# Antibody Fv mutants against a Caldilineaceae lipocalin-like domain-containing protein

Target sequence: MQIQPIVGAWHVAIKIEGNAKGFDAIYTFYADGNFLDVNSLREANPGVWSETEDTYIATFWGFGFDMQGQTNAKAKVRLAIKMEDADHFTANGRTDVYDLAGRLIEHEFSGPVTLEGVRAKVESPLLDATS

Starting VH and VL, each numbered sequentially: VH: EVQLQESGPSLVKPSQTLSLTCSVTGDASRIYAWSWIRKFPGNKLEYMGYIFPEDKTFYHPSLKSRISITRDTSKNQHYLQLSSVTTEDTATYYCANDFLDYWGEGTLVTVSA VL: DIVLTQSPATLSVTPGDSVSLSCRASQSVRRRLHWYQQKSHESPRLLIKYASQRASGIPSRFSGSGSGTDFTLSINSVETEDFGMYFCQQSRSDPETFGGGTKLEIK

Predicted complex (target, then binder):
Amino acid sequence: MQIQPIVGAWHVAIKIEGNAKGFDAIYTFYADGNFLDVNSLREANPGVWSETEDTYIATFWGFGFDMQGQTNAKAKVRLAIKMEDADHFTANGRTDVYDLAGRLIEHEFSGPVTLEGVRAKVESPLLDATS
Amino acid sequence: EVQLQESGPSLVKPSQTLSLTCSVTGDASRIYAWSWIRKFPGNKLEYMGYIFPEDKTFYHPSLKSRISITRDTSKNQHYLQLSSVTTEDTATYYCANDFLDYWGEGTLVTVSA
Amino acid sequence: DIVLTQSPATLSVTPGDSVSLSCRASQSVRRRLHWYQQKSHESPRLLIKYASQRASGIPSRFSGSGSGTDFTLSINSVETEDFGMYFCQQSRSDPETFGGGTKLEIK
């Protein structure tokens, strides 16, 4: 099986349409079709991805918590992803948020989203600074 | 549970810089952004701006040349500075969280010669 | 900036009356419209978030409706503690903005 170009780790900036209250994430696309989002909201959201004709799609899920740390919501994120080049992608998608009864609710991060991703690369530590 | 408290001078002279501190107590681990709002005489509210992770900020365009919002996470404090004040900056100033469901008590600042 | 226009500016009622307060946005805010109550000498208190979701601890006599540009806060059977100022606020687009308020006062 060929390794798909999307496979790897990515630094991602997420924007909610209309304001500056976006956030950052690290996405990992695994060769087996699994996906992980670790983001600056201290969330870890597993999911899956697949190749379509000329794009990639991803679906992933997370839990929301109240101020006491109790689960009060579940989110589903769906993305359509376009590689711009080997090290850059853009994506459009939406976040849907549900209460624990499964009803769709509005949330500060729900609705349309846009993303920009830059491939994460291995970096050498600085070892020669002391000589 | 989460409590916010504004502190700073209640009287500032025109052309000076207004400086306020918001002190946060209680468990704020789920709050990622902090806001400043002011209420003018006549009950007009203005969302002045907010600070969020990595010290990113948004400022109301009408204030952008005069406003600075900063924070010190080690002290659980965030700060408002508004330079070159005039009497039109007389207002009650509030700090609040990102979704405006926790508000400080507010502090009246009067700008007067 | 998205302008929120509240009407009426003042609403005089007797306790027990039911009332509706209007908020109109100059462009769509979808459902990112929130309602606050502010009594004299107090900080604003969130009543309704996202057009229709009551905040924690808010009595069921408060309800909200609307989407897009037209929004309504309803108070079913006003109680004496409900008198004060009511503001709408949008969080759809920066800068986030407030309406001019409706004063609910005793007749």

All structures and binding outcomes here were predicted by computation, not measured.

Mutant 1. VH Tyr50 to Leu and VL Ser91 to Arg were made in the starting design, the first baseline. Tyr50 (CDR-H2) had rested against target Ala20 and Lys21, hydrogen-bonding to the Ala20 backbone, while Ser91 (CDR-L3) had grazed target Asn19. This variant was predicted to bind worse and was dropped. It could not be placed reliably on the target. Losing the tyrosine or crowding in an arginine could each have been responsible.

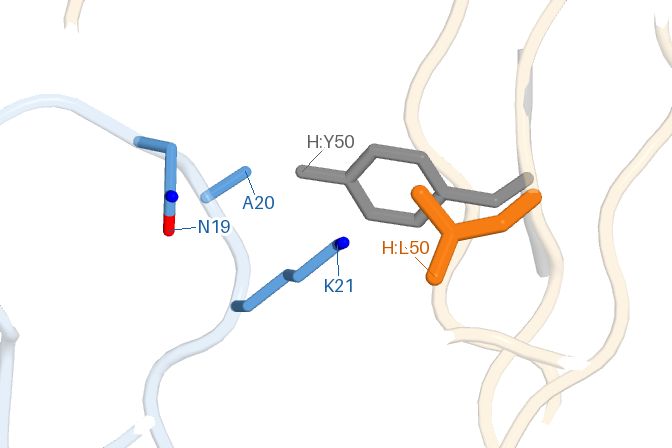
VH Tyr50 to Leu laid onto the baseline pose by target Asn19, Ala20 and Lys21, with the old side chain gray, the new one orange and target residues blue. Throughout, dashed lines are the polar contacts of just the one model drawn; only those that persist from model to model count as bonds in the text.

Mutant 2. VL Ser93 to Tyr replaced a CDR-L3 residue that had only brushed target Gly18. The mutation made predicted binding weaker and was not kept. No dependable pose emerged, perhaps because a rigid ring fitted poorly beside this target loop.

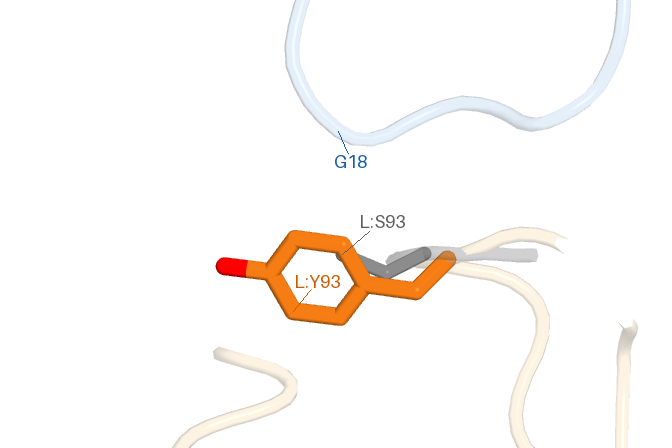
VL Ser93 to Tyr, with target Gly18.

Mutant 3. VL Tyr50 to Phe removed a hydroxyl from CDR-L2. The tyrosine had lain along target Glu106, His107 and Glu108, hydrogen-bonding to the Glu108 backbone and side chain. Our model suggested that the mutation enhanced recognition, and it entered the baseline. Phe50 touched the same residues without the hydrogen bonds, and VH Phe52 gained contact with target Lys21. The ring apparently mattered more than the hydroxyl, whose bonds may not have repaid the cost of shedding water.

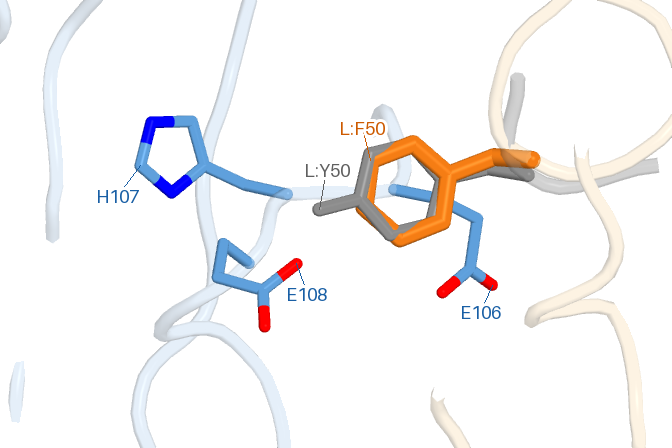
VL Tyr50 to Phe, with target Glu106, His107 and Glu108.

Mutant 4. VL Arg31 to Lys changed a CDR-L1 residue that had leaned on target Glu106. It was expected to leave binding about as it was, so Arg31 stayed. Lysine kept the contact, although VH Phe52 lost touch with target Lys21. Either long, positive side chain seemed to suit this acidic neighbor.

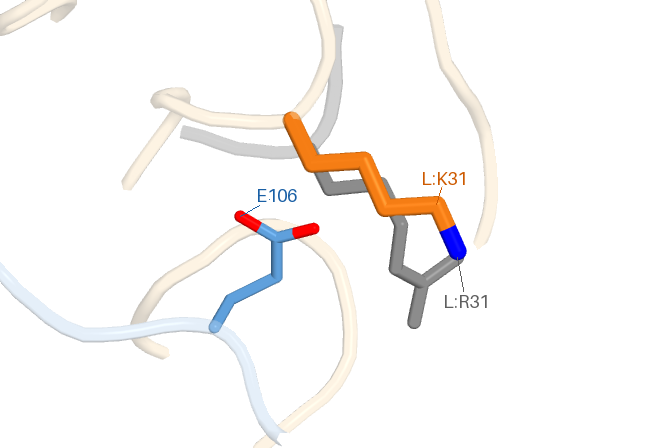
VL Arg31 to Lys, with target Glu106.

Mutant 5. VH Lys56 to His altered a CDR-H2 residue that had formed a salt bridge with target Asp24. Bearing this substitution, the antibody bound with roughly unchanged predicted strength, and the baseline stood. His56 made no lasting contact, while VL Arg92 settled against target Glu17. The lost bridge was probably worth little, as is common for charge pairs exposed to water.

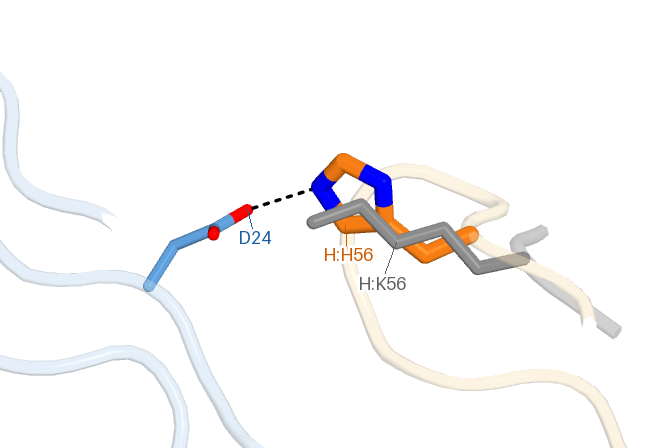
VH Lys56 to His, with target Asp24.

Mutant 6. VH Tyr50 to His changed a ring that, in this baseline, had pressed against target Lys21 and hydrogen-bonded to its backbone. The computed annotation was strongly affinity-reducing, and Tyr50 stayed. The complex had no reliable pose. The smaller, more polar histidine probably could neither cover the lysine's carbon chain nor reach the backbone.

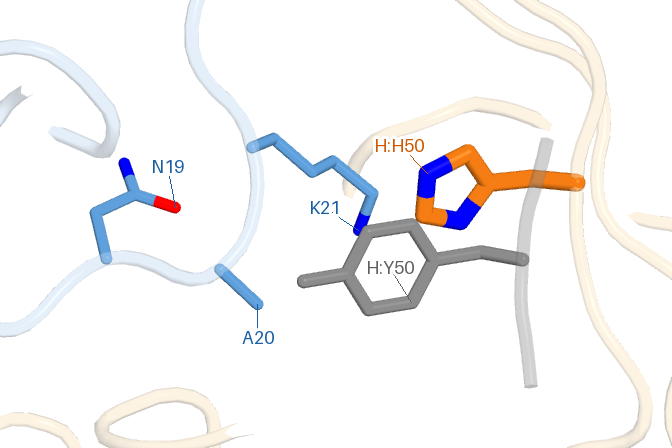
VH Tyr50 to His, with target Asn19, Ala20 and Lys21.

Mutant 7. VL Ser93 to Asp put a negative charge where serine had lightly touched target Gly18. This variant was predicted to bind far worse and was discarded. Its placement was uncertain, but repulsion from the adjacent target Glu17 was a plausible cause.

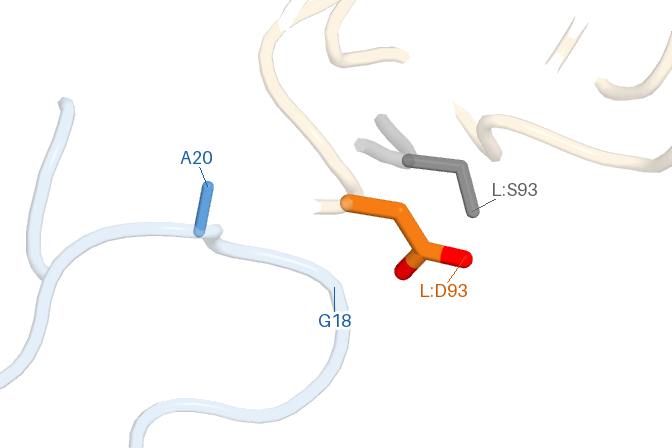
VL Ser93 to Asp, with target Gly18 and Ala20.

Mutant 8. VH Tyr32 to Gly was combined with VL Phe50 to Arg. Tyr32 (CDR-H1) had nestled against target Lys21, Leu41 and Phe109, and Phe50 against target Glu106, His107 and Glu108. The pair made predicted binding much weaker, and neither was kept. No trustworthy pose was found. Removing aromatic rings from separate patches probably cost too much packing, though their shares could not be separated.

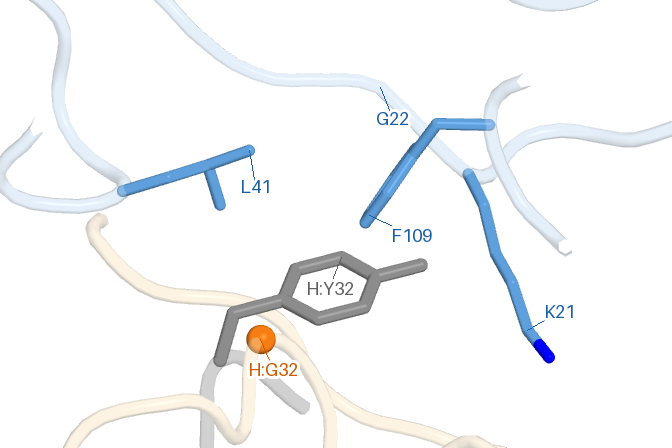
VH Tyr32 to Gly laid onto the baseline pose, with target Lys21, Leu41 and Phe109.

Mutant 9. VH Pro53 to Val came with VH Phe99 to Asn. Pro53 (CDR-H2) had skimmed target Gly22 and Ser40, while Phe99 (CDR-H3) had sat against target Glu108 and Phe109. Our model suggested that the pair enhanced recognition, and both joined the baseline. Val53 reached target Phe23 and Leu41, whereas Asn99 only grazed target Glu108. VH Phe52 gained contact with target Gly22 and Phe109, and VH Glu54 with target Asp24. CDR-H2 may have settled closer to the hydrophobic patch, with Phe52 filling in for Phe99, but neither mutation was tested alone.

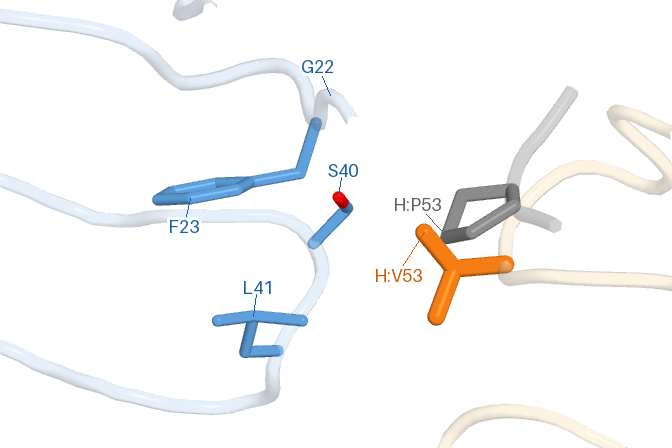
VH Pro53 to Val, with target Gly22, Phe23, Ser40 and Leu41.

Mutant 10. VL Arg32 to Tyr replaced a CDR-L1 residue that had hydrogen-bonded to the backbone of target Glu108 and Ser110 and formed a salt bridge with Glu108. It was expected to weaken binding greatly, and Arg32 stayed. Tyrosine retained only the Ser110 bond, while VH Val53 lost target Phe23 and VH Phe58 lost target Ala20. A neutral hydroxyl apparently could not replace arginine's charge and multiple hydrogen-bond donors.

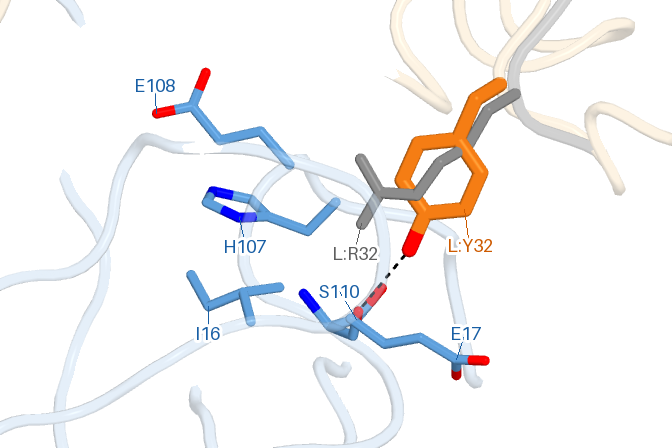
VL Arg32 to Tyr, with target His107, Glu108 and Ser110.

Mutant 11. VH Tyr32 to Val was paired with VH Tyr50 to Val. Tyr32 had contacted target Leu41 and Phe109, and Tyr50 target Lys21. Bearing these substitutions, the antibody was predicted to bind far less strongly, and the baseline stood. Val32 reached only Leu41, and Val50 scarcely met Lys21. VH Phe52 and Val53 also lost contacts, and VL Glu96 came near the like-charged target Glu108. New contacts from VH Phe58 to target Lys21 and VL Asp94 to target Ala20 did not compensate. Valine was probably too short at one or both sites.

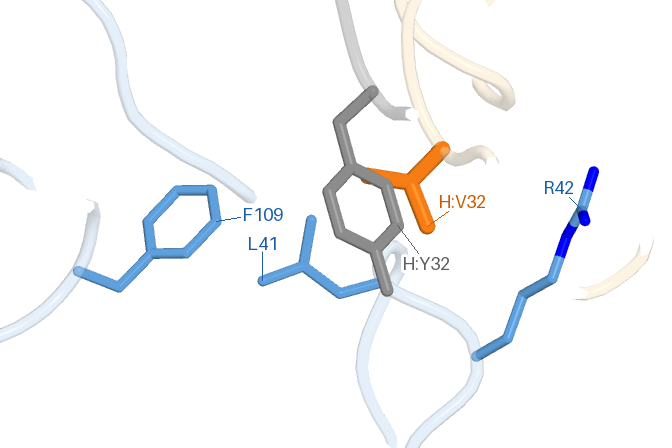
VH Tyr32 to Val, with target Leu41, Arg42 and Phe109.

Mutant 12. VH Glu54 to His accompanied the reversion VL Phe50 to Tyr. Glu54 (CDR-H2) had lain against target Ser40 and Asp24, despite sharing the latter's charge, and Phe50 against target Glu106 and His107. The computed annotation was strongly affinity-reducing, and both were dropped. The pose became unreliable. The reversion undid an earlier gain, but tyrosine had supported a pose before, so His54 may have contributed too.

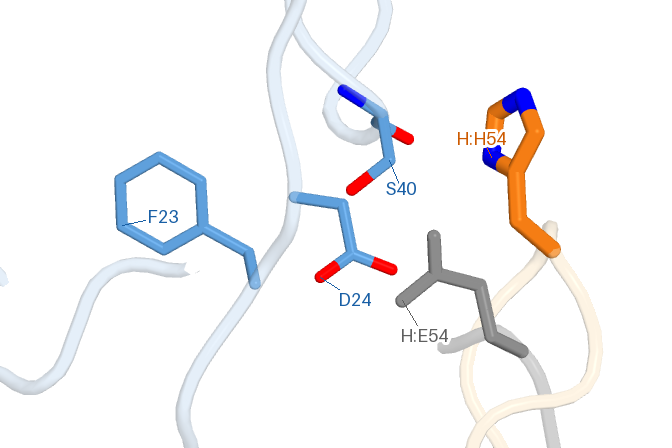
VH Glu54 to His, with target Phe23, Asp24 and Ser40.

Mutant 13. VH Tyr32 to Trp was made with VH Glu54 to Ser. Tyr32 had touched target Leu41 and Phe109, and Glu54 target Asp24 and Ser40. This variant was predicted to bind far worse and was set aside. It had no convincing pose. Tryptophan may have been too large, or serine too short. As in mutant 12, removing the like charge brought no net benefit, though a second mutation again clouded the reading.

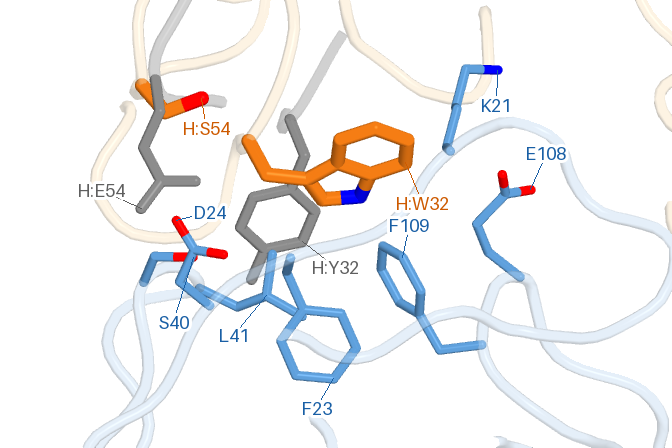
VH Tyr32 to Trp and VH Glu54 to Ser, with target Asp24, Ser40, Leu41 and Phe109.

Mutant 14. VH Phe52 to His changed a CDR-H2 ring that had contacted target Lys21, Gly22 and Phe109. The mutation made predicted binding much weaker, and Phe52 stayed. Histidine only brushed target Gly22, Ser40 and Leu41. VH Val53 lost target Phe23 and Leu41, and VH Phe58 lost target Ala20, despite gains by VH Asp98, VL Arg92 and VL Asp94 along the target's Gly18 to Lys21 stretch. A nonpolar ring seemed necessary to seat CDR-H2.

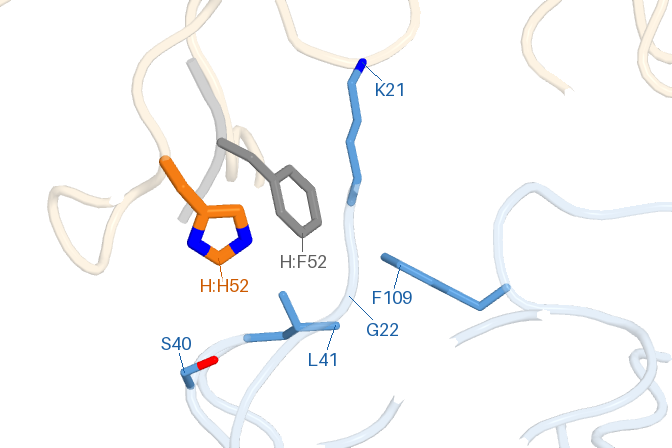
VH Phe52 to His, with target Lys21, Gly22, Ser40, Leu41 and Phe109.

Mutant 15. VL Ser93 to Lys replaced a residue with no persistent target contact in this baseline. Our model suggested that it enhanced recognition, and it was kept. Lys93 only grazed target Gly18, while VH Val53 lost target Phe23 and VH Phe58 lost target Ala20, so contacts did not explain the gain. Attraction to target Glu17 would fit the poorer predictions for negative aspartate and bulky, neutral tyrosine here.

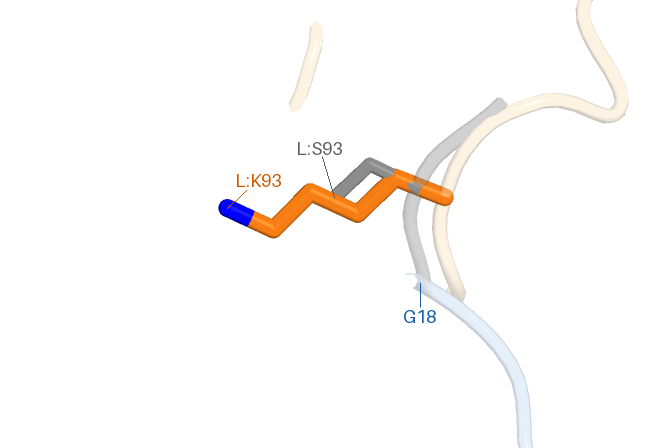
VL Ser93 to Lys, with target Gly18.

Mutant 15 was the best design overall, carrying VH Pro53 to Val, VH Phe99 to Asn, VL Tyr50 to Phe and VL Ser93 to Lys. It was predicted to bind far better than the starting design, with moderate confidence in the modelled interface.

Final sequences: VH: EVQLQESGPSLVKPSQTLSLTCSVTGDASRIYAWSWIRKFPGNKLEYMGYIFVEDKTFYHPSLKSRISITRDTSKNQHYLQLSSVTTEDTATYYCANDNLDYWGEGTLVTVSA VL: DIVLTQSPATLSVTPGDSVSLSCRASQSVRRRLHWYQQKSHESPRLLIKFASQRASGIPSRFSGSGSGTDFTLSINSVETEDFGMYFCQQSRKDPETFGGGTKLEIK

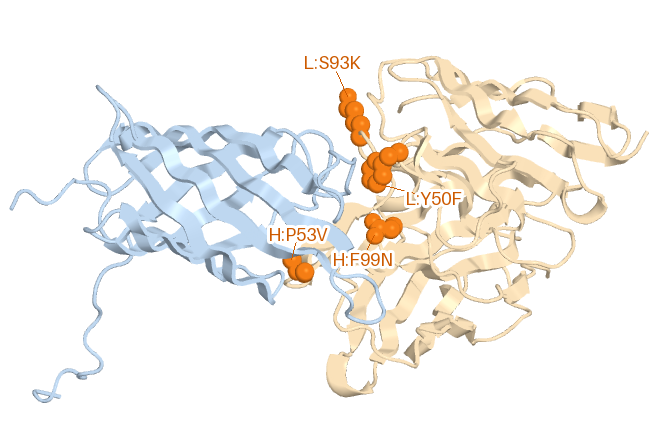
The final complex, with the target pale blue, the antibody pale orange and side chains that differ from the start as orange spheres.

On VH, the predictions favored aromatic rings over target Ala20, Lys21, Leu41 and Phe109: Tyr50 and Phe52, and probably Tyr32, which was only mutated in pairs. Val53 added hydrophobic contact with target Leu41, though its benefit was seen only together with Asn99.

On VL, they favored Arg32 to bond with the target backbone at His107, Glu108 and Ser110, and phenylalanine over tyrosine at position 50, against target Glu106 and His107. Arginine or lysine served at position 31. Positive charge also appeared to suit the area around target Glu17, where Arg30 and Arg92 formed salt bridges and Lys93 sat close by. VL Asp94 and Glu96, neither of them mutated, held the target's Gly18 to Lys21 loop.

The predictions argued against shrinking the VH rings or making them more polar, against tyrosine at VL 32, and against aspartate or tyrosine at VL 93. Charge pairs alone were an unreliable guide: the VH Lys56 salt bridge was dispensable, while both mutants that removed the seemingly unfavorable VH Glu54 fared far worse.